The binder covers a mostly helical surface of an Ltp family lipoprotein from Bacillota. Methionines and tyrosines run across this surface and its adjoining loops, interspersed with polar and charged side chains.

Target sequence: MQEKALHDDSVSVEYINALIKGIEYAKEMNMSKQRVYDQLSSDYGEQFSQDAAAWAVAHMSDIDWNANALAKAKFYRDDMHMSNNRVYQQLTSDYGERFTKEEADYAMAHIDSAD

Starting sequence of the 84-residue minibinder: DNNSENLPPSETKKDLAQLKKLLAKAKKGEVTKGEVKEIVDLAVKNAKKLDAKHITQLKSVYKYHKGMMTKKQKDKLKAVILGE

Here is the predicted structure of the unmutated complex.
Amino acid sequence: MQEKALHDDSVSVEYINALIKGIEYAKEMNMSKQRVYDQLSSDYGEQFSQDAAAWAVAHMSDIDWNANALAKAKFYRDDMHMSNNRVYQQLTSDYGERFTKEEADYAMAHIDSAD
Amino acid sequence: DNNSENLPPSETKKDLAQLKKLLAKAKKGEVTKGEVKEIVDLAVKNAKKLDAKHITQLKSVYKYHKGMMTKKQKDKLKAVILGE
Repeated sequence: MQEKALHDDSVSVEYINALIKGIEYAKEMNMSKQRVYDQLSSDYGEQFSQDAAAWAVAHMSDIDWNANALAKAKFYRDDMHMSNNRVYQQLTSDYGERFTKEEADYAMAHIDSAD
Repeated sequence: DNNSENLPPSETKKDLAQLKKLLAKAKKGEVTKGEVKEIVDLAVKNAKKLDAKHITQLKSVYKYHKGMMTKKQKDKLKAVILGE
């Protein structure tokens, strides 16, 4: 799905570029899917159209969103010394990381695992 | 349209451009203590306008440049990162 979308000649360049940038944000900055959408469509971010940003995040099938949530959880616990409850709130909050409950649950279940 | 021209856009735009420049320097390990202070000050001033990229880069400053900050600066940066 992701790789096919990147080479789909029927999709506009704006949509392909949104997908390329979205993949970079998710892999390099461990963003949630919603935060990738926010970054792609933001007036202070990449300024892609909302349709291009939505299409891009829907085609990011190779991204491990659970791993991204886990990476962020470890930062809050290990680098900011936050309690488990505060970490969970930061992962799921609309003003925080905006991971889904399922992704945050995965992160907290695996937070003590070896990298 | 008010939504397309967020007020006051010119000062915010200048501040975020300077913040972007300083964050790039921080990633390279080329910042001074004065420049780290400027990062914290710009982040606090513009906290409501920071996007997810800015917040992630500020987390990196918090983690890797902690020794260049006073306790007060660390506390301010932490509050920005946490959305407080």

All structures here are modeled, so every effect on binding is a prediction rather than a measurement. Each mutant is built on, and compared with, the best design so far, called the parent sequence.

## Mutant 1: I81T

Binder I81, in helix 4, rests against target M80. With I81T in place, the target is predicted to be engaged less well than by the parent sequence. The mutant cannot be placed reliably, so a loss of hydrophobic contact is only a plausible explanation. I81 stays.

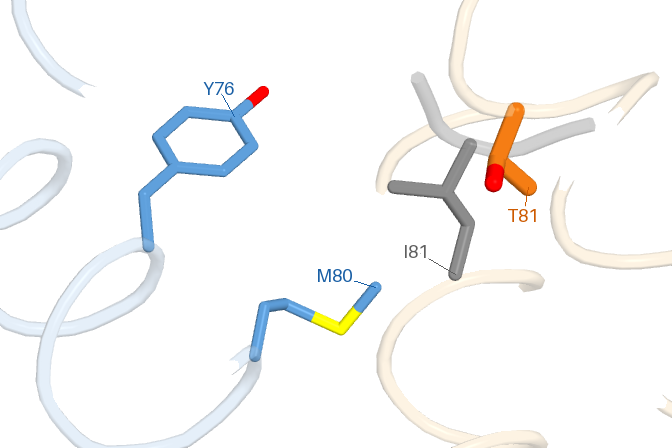
I81T near target Y76 and M80, with the old side chain gray, the new one orange and target residues blue. Throughout, dashed lines are the polar contacts of just the one model drawn; the discussion ignores those that don't recur across predictions.

## Mutant 2: L16H

Binder L16, in helix 1, touches Y44 on a target loop. Introduce L16H and what you get is a predicted improvement in binding. H16 keeps that contact, and binder D51 now also reaches the tyrosine. Histidine's polar ring may suit this aromatic neighbor better than leucine does. L16H joins the parent sequence.

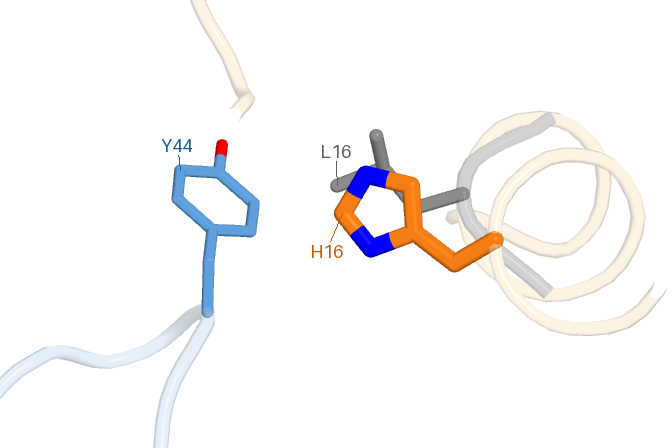
L16H beside target Y44.

## Mutant 3: D51I

Binder loop residue D51 lies against target Q39 and Y44, hydrogen bonding to the former. As for D51I, the modeled binder ends up binding about as well as before. Isoleucine touches both residues without the hydrogen bond, which may be dispensable or offset by nonpolar contact. D51 stays.

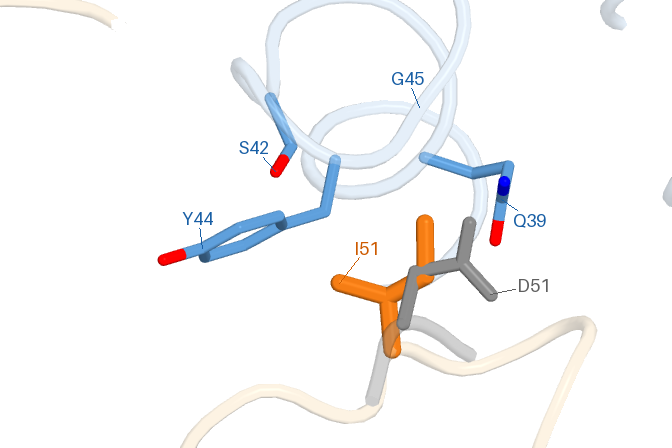
D51I with target Q39, S42, Y44 and G45.

## Mutant 4: A52P

Binder A52 begins helix 3, touching target M31 and R35 while its backbone hydrogen bonds to target Q39. A52P makes the binder engage the target better, by prediction. Proline contacts all three, though the backbone bond disappears. Its ring plausibly fills space and stiffens the start of the helix. A52P is carried forward.

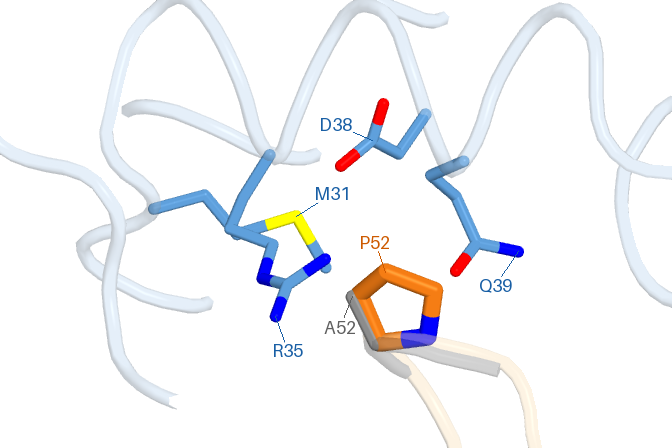
A52P among target M31, R35, D38 and Q39.

## Mutant 5: K63Y

Binder K63, in helix 3, forms a salt bridge with target D79. With K63Y in place, computed binding is far worse than for the parent sequence. No dependable complex emerges, but tyrosine cannot supply the positive charge, a likely part of the penalty. K63 stays.

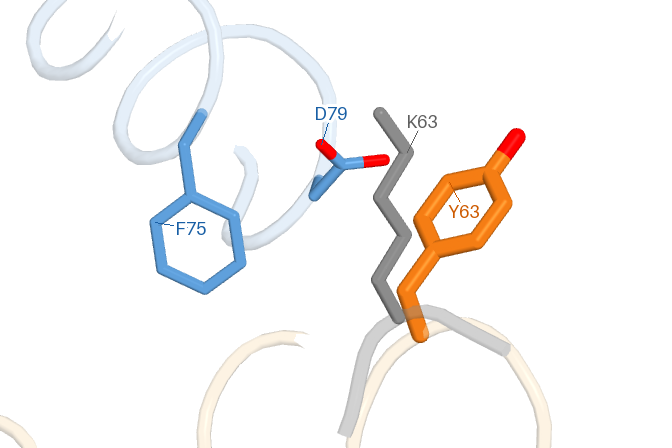
K63Y laid onto the parent sequence's pose, near target F75 and D79.

## Mutant 6: K53A

Binder K53, in helix 3, lies along target Y25 and M29, its backbone bonded to target Q39. Introduce K53A and you get essentially no shift in predicted binding. The binder does move: its A53 and H54 meet target Y44, and its D51 trades target Q39 for a hydrogen bond to target S42. These new contacts may offset the losses. K53 stays.

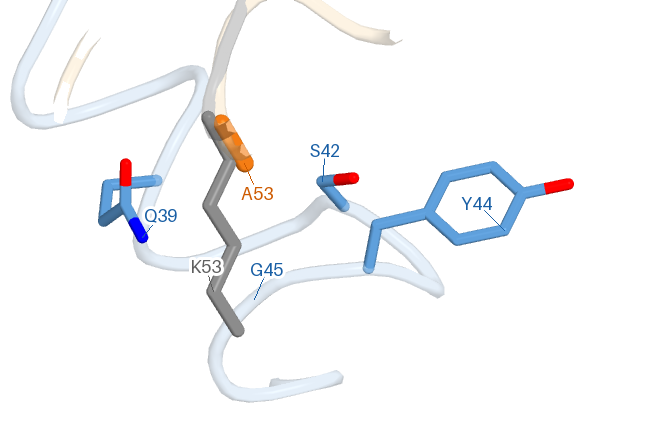
K53A near target Q39, S42 and Y44, with the old binder laid onto the new pose.

## Mutant 7: Y62I

Binder Y62, in helix 3, leans on target M80. As for Y62I, the binder ends up with weaker predicted binding. Isoleucine only grazes target D79 and M80, and binder I81 loses the methionine too. The broad aromatic ring probably helps hold this cluster together. Y62 stays.

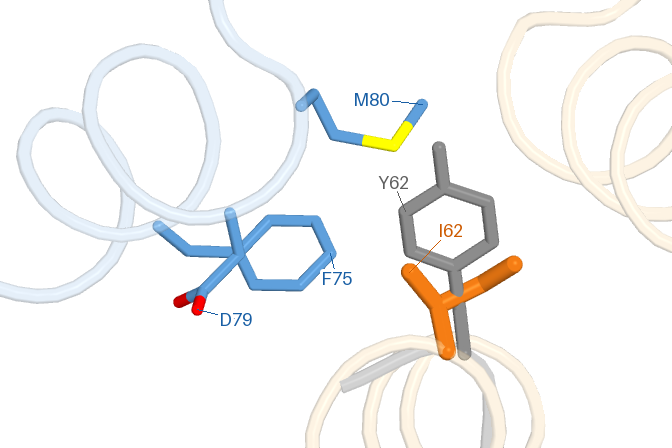
Y62I beside target F75, D79 and M80.

## Mutant 8: L82Q

Binder L82, in helix 4, nestles among target Y76, M80, M82 and Q90. L82Q is expected to make the design bind far worse. Glutamine makes a backbone hydrogen bond to target Q90 but loses target Y76, and the salt bridge from binder E84 to target R86 breaks. A polar amide likely fits poorly in this largely hydrophobic patch. L82 stays.

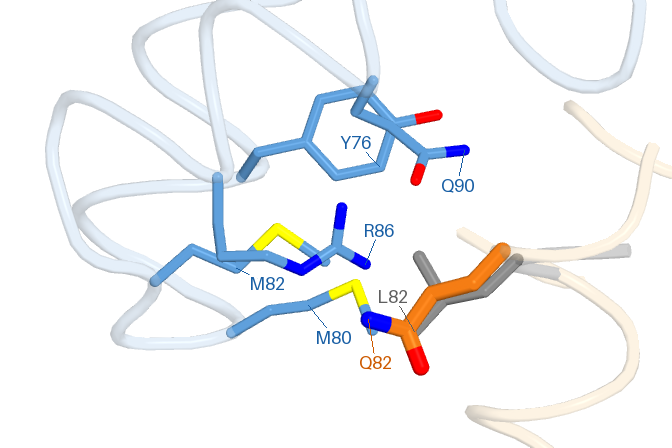
L82Q among target Y76, M80, M82, R86 and Q90.

## Mutant 9: K63Q

Binder K63 offers target D79 both side-chain contact and an opposite charge. With K63Q in place, the target is engaged far less well in the model. Glutamine still touches the aspartate but forms no salt bridge. Together with K63Y, this points to charge as the important feature, and K63 remains.

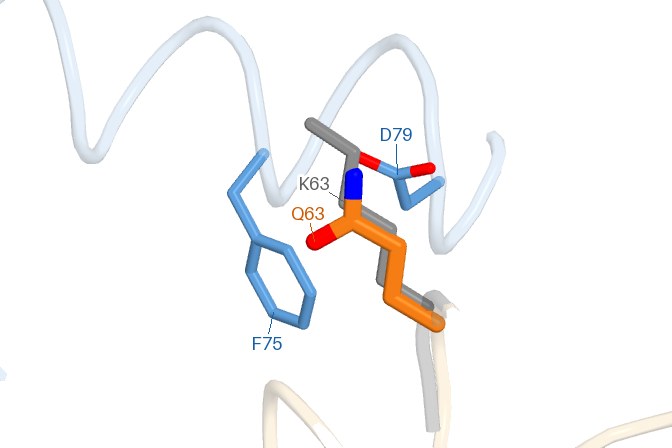
K63Q next to target F75 and D79.

## Mutant 10: K66T

Binder K66, in helix 3, hydrogen bonds to the backbone of target D79. Introduce K66T and the result is a decline in computed binding. Threonine makes no lasting contact with the target, presumably because it is too short to span the gap. K66 stays.

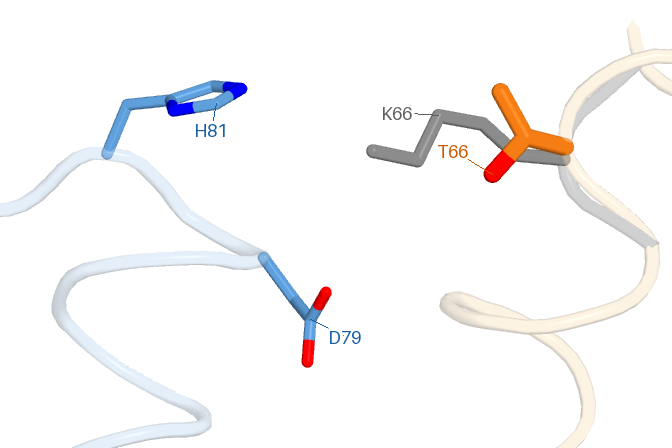
K66T near target D79 and H81.

## Mutant 11: K78L

Binder K78, in helix 4, sits against target M80. As for K78L, the modeled binder ends up binding worse. Leucine still touches the methionine, so the contacts do not explain the decline. K78 stays.

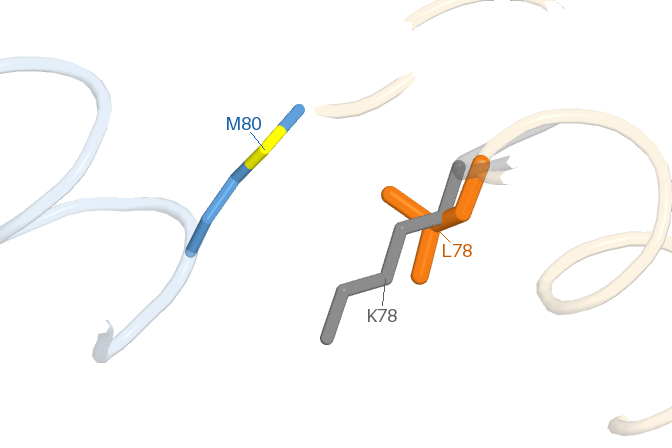
K78L beside target M80.

## Mutant 12: K53R

Binder K53 contacts target Y25 and M29 and, through its backbone, target Q39. K53R is predicted to make the design bind far worse. Yet arginine keeps these contacts, adding a hydrogen bond to target Y25 and a salt bridge with target E46. The contacts leave the loss unexplained, although the tolerance of alanine suggests a cost to accommodating the larger group. K53 stays.

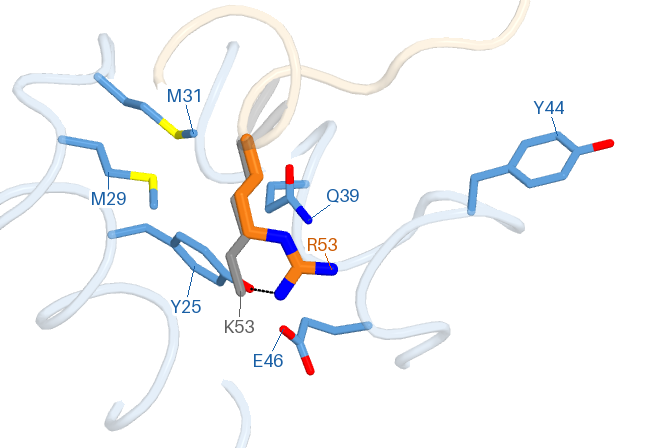
K53R with target Y25, M29, Q39 and E46.

## Mutant 13: E84R

E84, the binder's C-terminal residue, forms a salt bridge with target R86. With E84R in place, the target is predicted to be engaged about as well as by the parent sequence. Arginine finds no stable partner, suggesting that the original bridge, at a probably mobile chain end, contributes little. E84 stays.

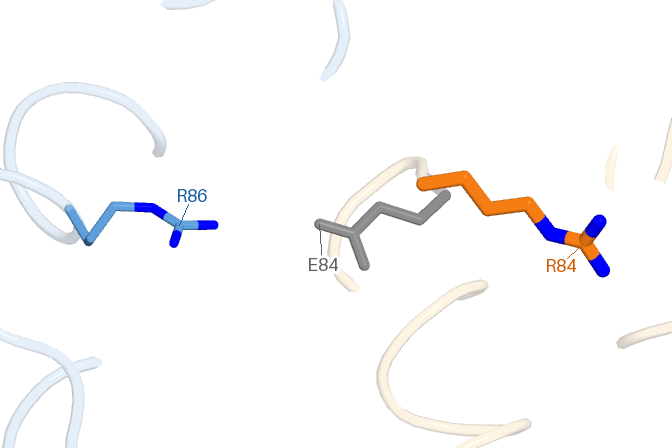
E84R near target R86.

## Mutant 14: K59Q

Binder K59, in helix 3, touches target F75 and Y76, hydrogen bonding to the latter. It forms a salt bridge with target E97 but also sits near the positive target K72. Introduce K59Q and what you get is a large improvement in predicted binding. Glutamine hydrogen bonds to target K72, Y76 and E97 and still touches F75. Its neutral amide, both donor and acceptor, likely turns a repulsion into a favorable interaction. K59Q joins the parent sequence.

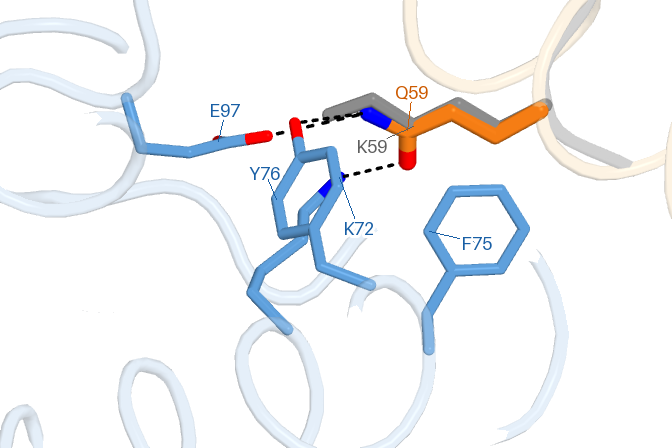
K59Q among target K72, F75, Y76 and E97.

## Mutant 15: P52L

Binder P52 fits against target M31, R35 and Q39. As for P52L, the binder ends up with far weaker computed binding. Leucine exchanges target M31 for D38 and restores the backbone bond to target Q39. Elsewhere, binder K63 gains target F75, but binder H16 loses target Y44 and binder T56 loses its hydrogen bond to target K72. The larger side chain may unsettle the wider interface. P52 stays.

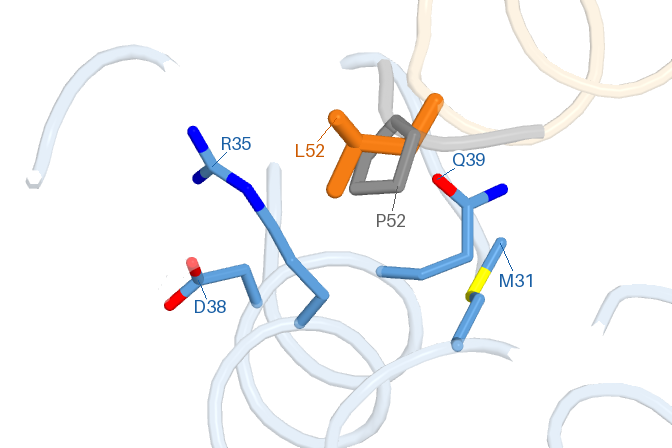
P52L with target M31, R35, D38 and Q39.

## Mutant 16: Q59H

Binder Q59 hydrogen bonds to target K72, Y76 and E97 and touches F75. Q59H makes the design bind far worse in the model. Histidine lies against both aromatic residues but keeps only the hydrogen bond to target Y76. Its rigid ring probably cannot reproduce glutamine's bonding geometry. Q59 stays.

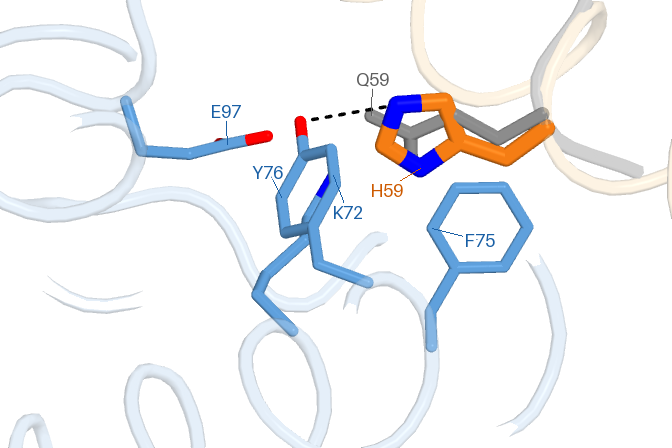
Q59H among target K72, F75, Y76 and E97.

## Mutant 17: T12V

Binder T12, in helix 1, touches target Y44. With T12V in place, predicted binding roughly matches that of the parent sequence. The similarly shaped valine keeps the contact, so the hydroxyl appears unimportant. T12 stays.

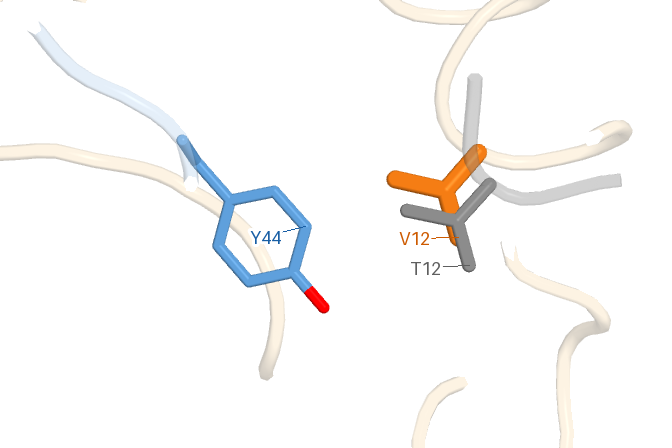
T12V beside target Y44.

## What the target favors

The best design carries L16H+A52P+K59Q. Its interface is modeled with confidence, and it is predicted to bind far better than the starting sequence.

Final sequence: DNNSENLPPSETKKDHAQLKKLLAKAKKGEVTKGEVKEIVDLAVKNAKKLDPKHITQLQSVYKYHKGMMTKKQKDKLKAVILGE

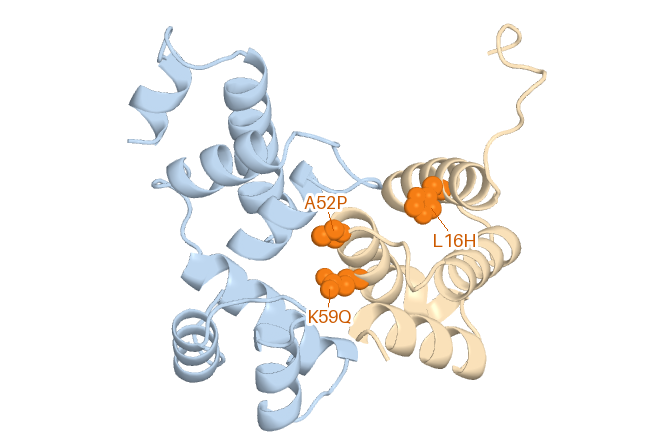
The final complex, with the target pale blue, the binder pale orange and side chains that differ from the start as orange spheres.

Helix 3 carries much of the interface. There the predictions favor proline at binder position 52, against target M31, R35 and Q39, and glutamine at 59 to link target K72, Y76 and E97. They also favor lysines at binder positions 63 and 66, meeting the charge and the backbone of target D79. Around target M80, the preferred binder residues are aromatic Y62, hydrophobic I81 and L82, and K78. Against target Y44, histidine at binder position 16 ranks above leucine.

Binder positions 12, 51 and 84 tolerate the substitutions tried, and 53 accepts alanine with a shifted pose. The predictions argue against leucine at 52 or 78, arginine at 53, lysine or histidine at 59, a neutral residue at 63, shorter side chains at 62 or 66, and polar ones at 81 or 82. Extra hydrogen bonds and salt bridges do not by themselves ensure better predicted binding.